Nanobody replacements against an Imm33 domain protein

A phenylalanine on a β-strand marks this site, with other aromatic side chains nearby and acidic residues in the surrounding loops and a short helix. It belongs to an Imm33 domain-containing immunity protein from Bacteroidota, and the sequence used may be a single domain of it. All structures here are computed, as is every verdict on whether binding rises, falls or holds; nothing is measured.

Target sequence: MTYKFTDPANTACFVCNHVLNKQRSISYVTHEAEDGFWQFLCGQNDHPNDEDYKVISLEQVITIDASVNDLYDMPLGIGATRNNQSGKWEPFNLN

Starting nanobody: QVQLQESGGGLVQPGGSLRLSCAASGLEEQIYFAGWFRQAPGKEREFVAMIRIRSGSPDYADSVKGRFTISRDNGKNTVYLQMDSLKPEDTAVYYCAAFRKDRDGGVVRITPRSWGQGTQVTVSS

Backbone model:
Amino acid sequence: MTYKFTDPANTACFVCNHVLNKQRSISYVTHEAEDGFWQFLCGQNDHPNDEDYKVISLEQVITIDASVNDLYDMPLGIGATRNNQSGKWEPFNLN
Amino acid sequence: QVQLQESGGGLVQPGGSLRLSCAASGLEEQIYFAGWFRQAPGKEREFVAMIRIRSGSPDYADSVKGRFTISRDNGKNTVYLQMDSLKPEDTAVYYCAAFRKDRDGGVVRITPRSWGQGTQVTVSS
């Protein structure tokens, strides 16, 4: 398993349960300027409960979906979306 | 505005224990998660523990799992970090943070709303 990020392997990441349980692919990613966290989400809006999110390490996220290694150099304050697991990442600025 | 005040830091010998408290005030926004982070001199801030306010279920960094326990008292708007078996590498300023859901289009992110000012923990022989 390849780890391309320069962030420490134990960097905290929010994930939704859909991603964690491999029910949906990762389609929405952010690198948060405020806390240095990454978020790896399914991109849908059906997360009403606090139990719908978990905090795991960046190393664990790579185990779930190694394709996010393509974002290894995404700077703080930037996010990326894609339509599906094989789609290209489209960057956007976080506000 | 949510304001957070940490307390309970101090100097302790290796193997000792400390209990940190984080009191919240000004809760006009819904806070879904609260957690502890730490920063040692010359290092980046690192995650320690997170607790879900409604359910009370926690997440821990691997480096503290089994030694630290996060808990909350919703009646007092307070989150605690019980730190046992402390090691010199636990030396850092410990920050409390509160997180909210932040809607951006159709996607909901978990973002920090407030940080405390920090409390020093020093583990030294």

Numbering runs sequentially along each chain and follows no antibody scheme. That phenylalanine is target Phe14, and the nanobody surrounds it with Phe33 of CDR1, Met50 of CDR2, and Phe99 and Ile110 of CDR3. Replaced residues are always the nanobody's, and the residues they touch are the target's. Each round builds on the running best and is compared with it.

Round 1 is Tyr32→Ser + Ile53→Leu + Arg103→His, one in each CDR. Tyr32 and Ile53 graze target Asp50, and Arg103 grazes Asn45. Predicted binding is about the same, and the starting design stays. Ser32 hydrogen-bonds to Asp50, Leu53 and His103 find no lasting contact, and nanobody Phe33 slips off Phe14, so gains and losses may cancel.

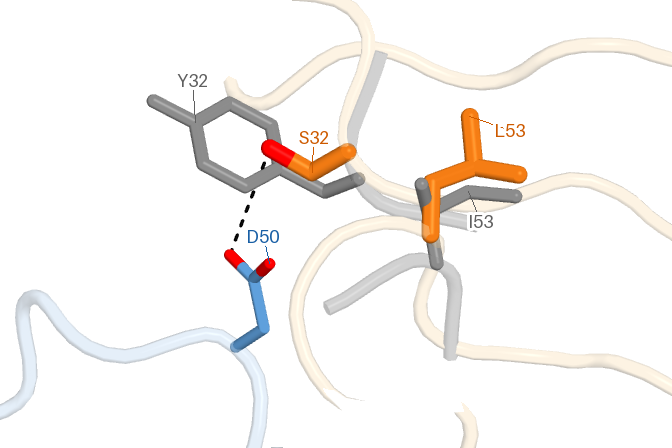
Tyr32→Ser and Ile53→Leu near target Asp50, with old side chains in gray, new ones in orange and target residues in blue. Only one of the repeated predictions is pictured each time, with dashes for its possible hydrogen bonds; the text counts only contacts that most of the models share.

Round 2 tries Pro112→Leu in CDR3, where the proline rests on target Glu34 and Asp35. The design is predicted to bind more tightly and becomes the running best. Leucine keeps the same partners, and nanobody Arg109 gains packing against Glu32. A flexible aliphatic side chain may fit this loop better, or removing proline may let CDR3 settle.

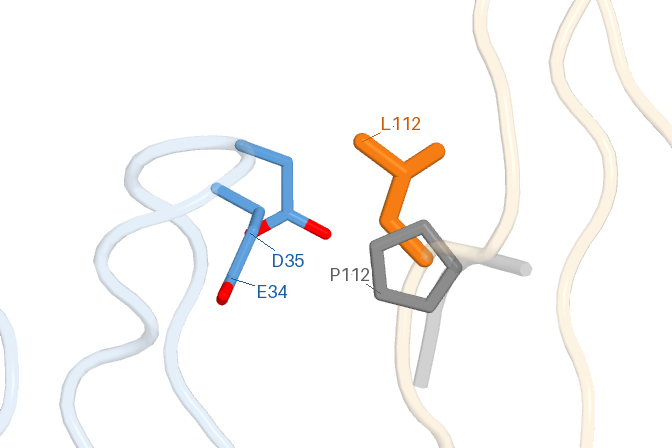
Pro112→Leu beside target Glu34 and Asp35.

Round 3 combines Phe33→Ser + Asp59→Ser + Arg103→Ser. Phe33 lies against target Phe14, Asp50 and Tyr53; Asp59 in CDR2 packs against Val55 and hydrogen-bonds to its backbone; Arg103 has no steady partner. The variant ranks lower and is dropped. Ser33 and Ser103 hold no contact, and Ser59 only brushes Val55. Serine is probably too short to replace either the aromatic ring or the aspartate.

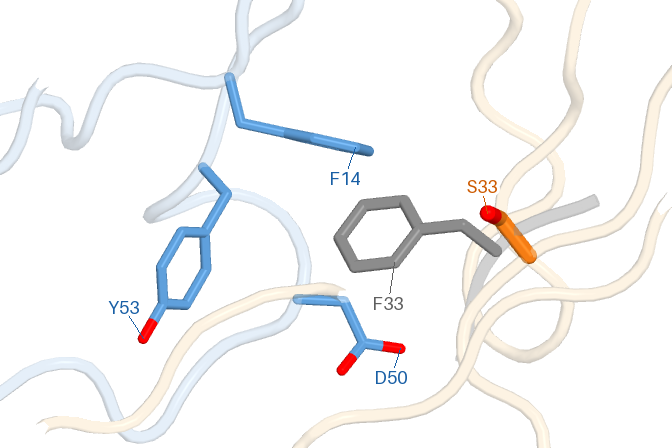
Phe33→Ser with target Phe14, Asp50 and Tyr53.

Round 4 alters CDR3 with Phe99→Tyr + Val108→Asn + Ile110→Val. Phe99 touches target Phe14, and Val108 bonds through its backbone to Tyr53. Ile110 sits on Phe14 and Tyr53, with a backbone hydrogen bond to Gln39. The ranking holds level, so nothing is kept. Tyr99 adds a hydrogen bond to Asp35, Asn108 bonds to Asn45 and the His47 backbone, and Val110 preserves the isoleucine's contacts. The new polar bonds may only repay the cost of shedding water.

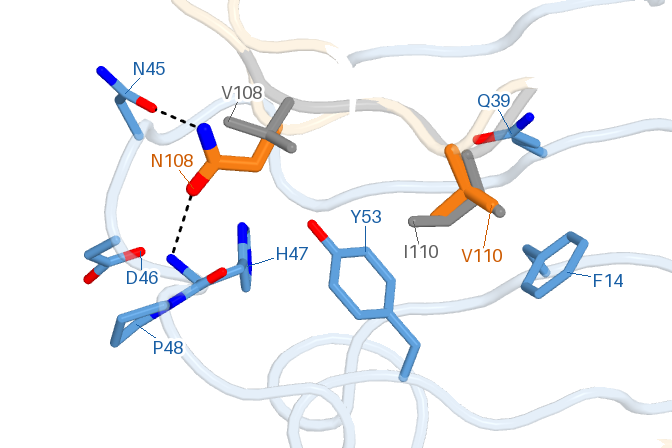
Val108→Asn and Ile110→Val among target Phe14, Gln39, Asn45, His47 and Tyr53.

Round 5 stays in CDR3 with Phe99→Leu + Gly106→Asn + Arg109→Lys. Phe99 meets target Phe14, Gly106 skims Gln44 and Asn45, and Arg109 forms a salt bridge with Glu32. Weaker binding is predicted, and the set is discarded. Leu99 still reaches Phe14, Asn106 pairs backbones with Asn45, and Lys109 keeps the salt bridge. Some contacts fade elsewhere, including nanobody Phe33 against Asp50, but none clearly explains the decline.

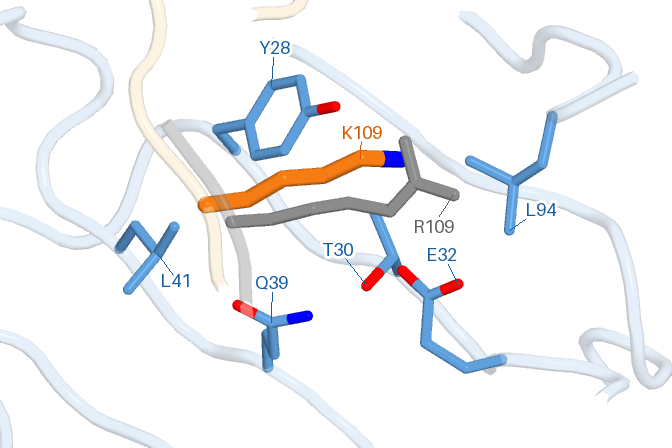
Arg109→Lys near target Tyr28 and Glu32.

Round 6 tests Val108→Asn alone, at the residue whose backbone bonds to target Tyr53. Predicted binding is essentially unchanged, and the running best stands. Asparagine retains that bond and adds one to the Asn45 backbone, while nanobody Phe33 and Arg109 lose some packing. The position accepts a polar side chain without evident profit.

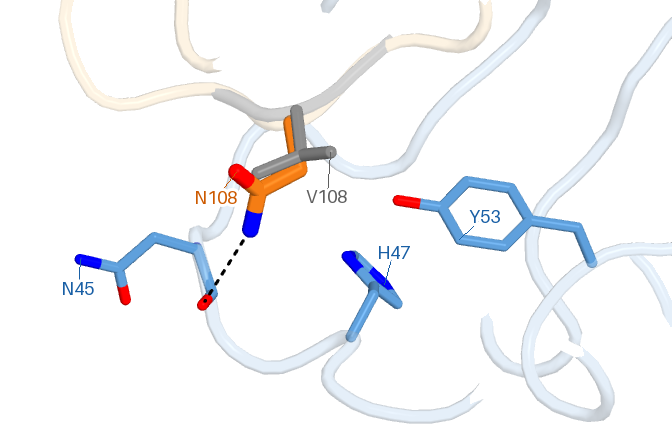
Val108→Asn with target Asn45, His47 and Tyr53.

Round 7 brings Met50→His + Ile53→Arg + Ser55→Tyr + Ile110→Thr. In CDR2, Met50 touches target Val55, Ile53 grazes Asp50, and Ser55 hydrogen-bonds to Glu51; Ile110 covers Phe14 and Tyr53. This design ranks far lower and is abandoned. His50 and Arg53 keep the old partners, but Thr110 loses Tyr53 and Tyr55 merely leans on Glu51, which also loses its bonds to nanobody Arg52 and Ser57. Both the polar groups in a hydrophobic patch and the broken Glu51 network could contribute.

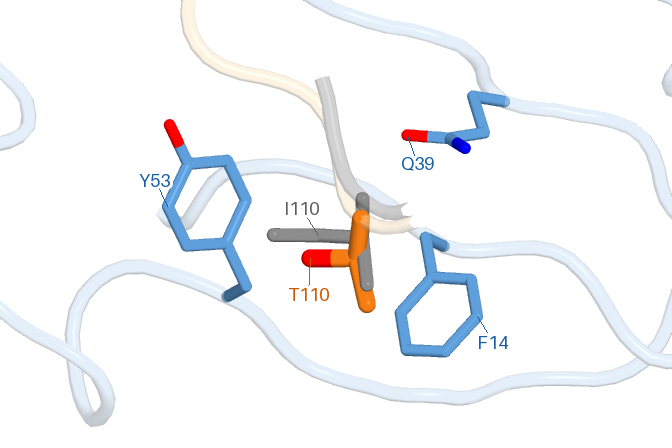
Ile110→Thr with target Phe14, Gln39 and Tyr53.

Round 8 is Arg52→His + Gly106→Ser + Arg109→Val. Arg52 in CDR2 forms a salt bridge with target Glu51 and bonds to the Tyr53 backbone, though it lies near the like-charged Lys54. Gly106 skims Gln44 and Asn45, and Arg109 pairs with Glu32. The variant is predicted to bind more weakly and is not kept. His52 bonds to the Asp50 and Tyr53 backbones, Ser106 adds little, and Val109 rests on Tyr28. Losing both salt bridges on an acidic surface is the likely cost.

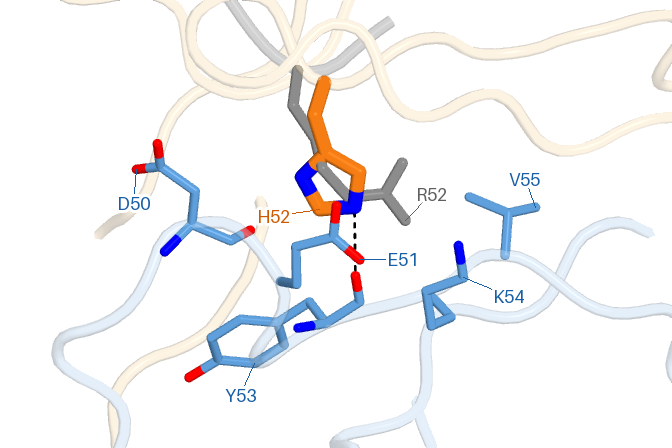
Arg52→His near target Asp50, Glu51, Tyr53 and Lys54.

Round 9 makes Arg52→Gly + Ser57→Lys + Ile110→Val. Arg52 and Ser57 of CDR2 both bond to target Glu51, and Ile110 lies on Phe14 and Tyr53. The result ranks lower, leaving the running best in place. Val110 keeps its partners, but Gly52 hardly reaches Asp50, Lys57 hardly reaches Glu51, and nanobody Ser55 loses its Glu51 bond too. The trouble is plausibly that nothing takes over that carboxylate.

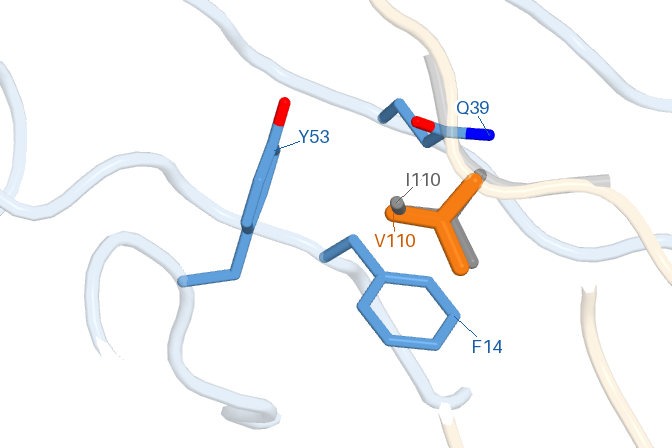
Ile110→Val with target Phe14, Gln39 and Tyr53.

Round 10 tries Lys101→Met + Val107→Leu + Leu112→Tyr, all in CDR3. Lys101 hydrogen-bonds to the backbone of target Pro48, Val107 touches Tyr28 and Gly43, and Leu112 touches Glu34 and Asp35. Predicted binding is much weaker, and the set is dropped. Met101 settles against Tyr53 and Leu107 keeps the valine's partners, while Tyr112 loses steady contact and the salt bridge from nanobody Arg52 to Glu51 disappears. A poorly fitting ring at 112 is one possible cause.

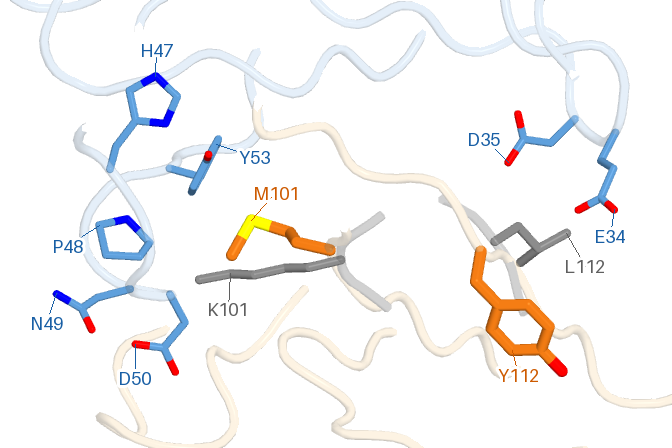
Lys101→Met and Leu112→Tyr with target Glu34, Asp35, Pro48 and Tyr53.

Round 11 joins Lys101→Ile + Val108→Asn + Ile110→Val. Lys101 bonds to the target Pro48 backbone, Val108 bonds to Tyr53, and Ile110 packs against Phe14 and Tyr53. The design ranks higher, and all three replacements enter the running best. Ile101 nestles against Pro48, Asn49 and Tyr53, Asn108 engages the loop from Gln44 to Pro48, and Val110 holds its place, although nanobody Arg52 loses its salt bridge. Since the other two replacements gave no gain in round 4, the branched hydrophobic side chain at 101 is a likely contributor, perhaps in concert with them.

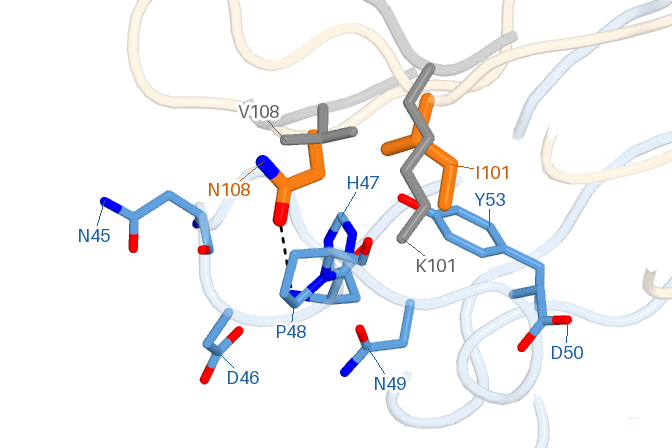
Val108→Asn and Lys101→Ile with target Asn45, His47, Pro48, Asn49 and Tyr53.

Round 12 applies Tyr32→Asn + Arg52→Gly + Ile53→Leu + Phe99→Tyr. Tyr32 and the Ile53 backbone contact target Asp50. Arg52 touches Asp50, Glu51 and Tyr53, still close to Lys54, and Phe99 touches Phe14, Asp35 and target Phe37. Tighter binding is predicted, making this the running best. Asn32 and Gly52 barely reach Asp50, Leu53 keeps the backbone bond, and Tyr99 hydrogen-bonds to Asp35. Nanobody Arg54 now bonds to Asn49 and forms a salt bridge with Glu51. That handover may explain why glycine is acceptable here, unlike in round 9, though no replacement is isolated.

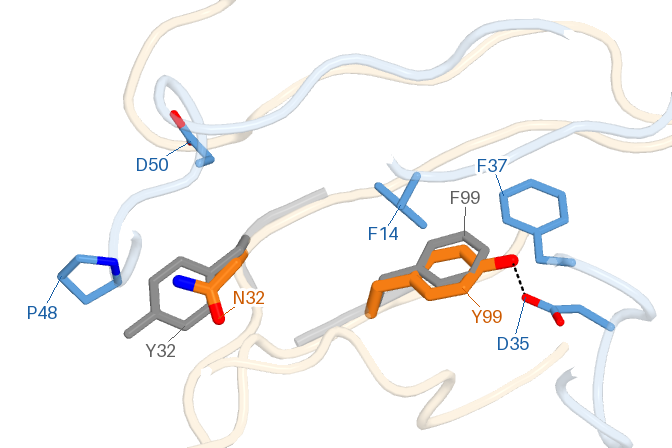
Phe99→Tyr and Tyr32→Asn with target Phe14, Asp35, Phe37 and Asp50.

Round 13 is Phe33→Asp + Arg103→Phe + Leu112→Phe. Phe33 spans target Phe14, Asp50 and Tyr53, Arg103 grazes Asn45, and Leu112 rests on Glu34. The variant ranks far lower and is set aside. Phe103 packs against Asn45 and Phe112 against Phe14 and Asp35, but Asp33 gives up the aromatic packing and puts a negative charge beside Asp50. As in round 3, losing the ring at 33 is a probable cause, perhaps worsened by repulsion.

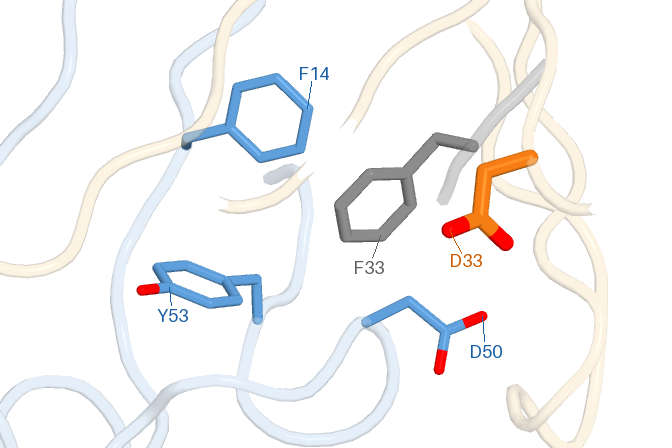
Phe33→Asp with target Phe14, Asp50 and Tyr53.

Round 14 introduces Ser55→Asp + Asp59→Glu + Tyr99→Leu + Ile101→Glu. Ser55 bonds to target Asp50, and Asp59 to Lys54 and the Val55 backbone. Tyr99 contacts Phe14 and Asp35, and Ile101 contacts Pro48, Asn49 and Tyr53. The design is predicted to bind much more weakly and is discarded. Asp55 faces the like charges of Asp50 and Glu51, Glu59 nearly disengages, Leu99 keeps only Phe14, and Glu101 keeps only Tyr53. Nanobody Arg54 also loses its salt bridge. Added acid near an acidic helix probably compounds the lost packing.

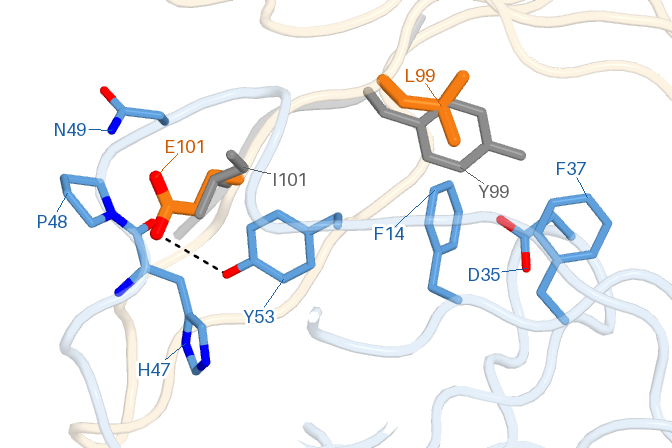
Ile101→Glu and Tyr99→Leu with target Phe14, Asp35, Pro48, Asn49 and Tyr53.

Round 15 tests Ser57→Lys alone, where serine now hydrogen-bonds to target Lys54. The ranking barely moves, and serine stays. Lysine trades that bond for packing against Glu51 without forming a salt bridge, apparently an even exchange.

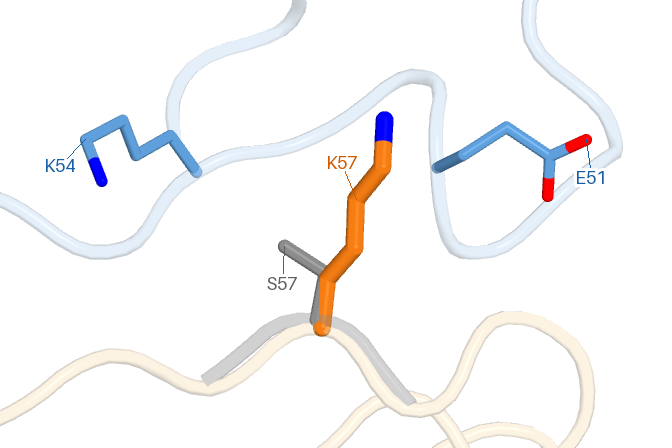
Ser57→Lys with target Glu51 and Lys54.

Round 16 tests Gly106→Ser, where glycine now pairs backbones with target Asn45. Predicted binding stays level, so glycine remains. Serine only brushes Gly43, Gln44 and Asn45, but new contacts between nanobody Arg103 and Pro48 may offset the lost bond.

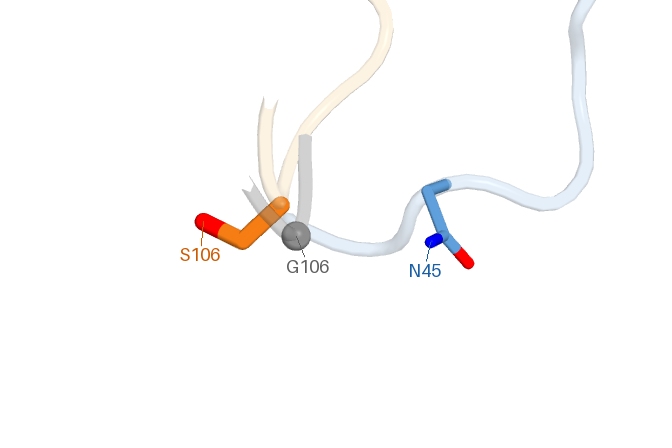
Gly106→Ser beside target Asn45.

Round 17 combines Gly52→Glu + Leu53→Phe + Leu112→Phe. Gly52 grazes target Asp50, Leu53 bonds to it through the backbone, and Leu112 touches Glu34. The variant ranks lower and is not kept. Phe112 retains Glu34, but Phe53 loses the backbone bond and Glu52 lands against Asp50, near Glu51. Nanobody Arg54 lets go of Asn49 and Glu51, suggesting that the new acid disrupts this network.

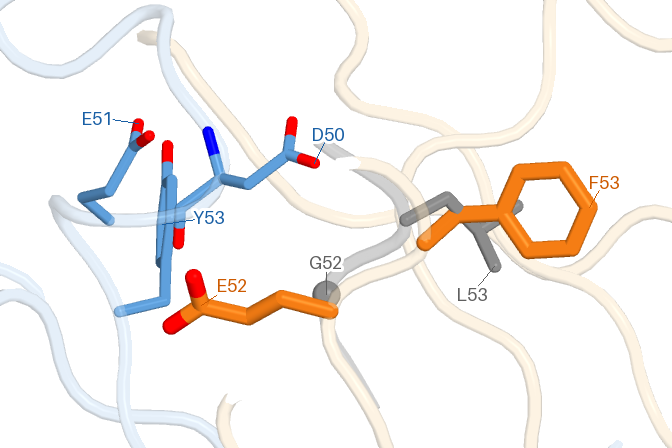
Gly52→Glu and Leu53→Phe near target Asp50, Glu51 and Tyr53.

The overall best is the round 12 design, carrying Tyr32→Asn + Arg52→Gly + Ile53→Leu + Phe99→Tyr + Lys101→Ile + Val108→Asn + Ile110→Val + Pro112→Leu. It ranks far higher than the start, and its interface is predicted with confidence.

Final nanobody: QVQLQESGGGLVQPGGSLRLSCAASGLEEQINFAGWFRQAPGKEREFVAMIGLRSGSPDYADSVKGRFTISRDNGKNTVYLQMDSLKPEDTAVYYCAAYRIDRDGGVNRVTLRSWGQGTQVTVSS

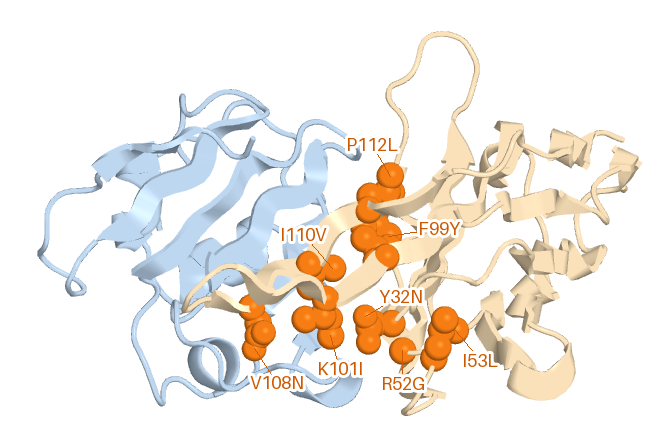
The final complex, with the target in pale blue, the nanobody in pale orange and side chains that differ from the start as orange spheres.

The predictions favor hydrophobic cover over target Phe14, Phe37, Tyr53 and Val55. On the nanobody, that means an aromatic ring at 33, tyrosine or phenylalanine at 99, and valine or isoleucine at 110, supported by Met50 and framework Phe37 and Phe47. Isoleucine at 101 extends the cover to target Pro48, and leucine at 112, the only improvement isolated on its own, fits against target Glu34.

Around this core, the predictions favor matched charges: nanobody Arg54 with target Glu51, Arg109 with target Glu32, and Asp59 with target Lys54. Nanobody positions 57, 106 and 108 tolerate the single replacements tried. The features to avoid, all inferred from combined replacements, are acids at 33, 52, 55 or 101 near target Asp50 and Glu51, small polar residues at 33 or 110, leucine at 99, aromatic rings at 112, and removing Arg52 when nothing else takes up target Glu51.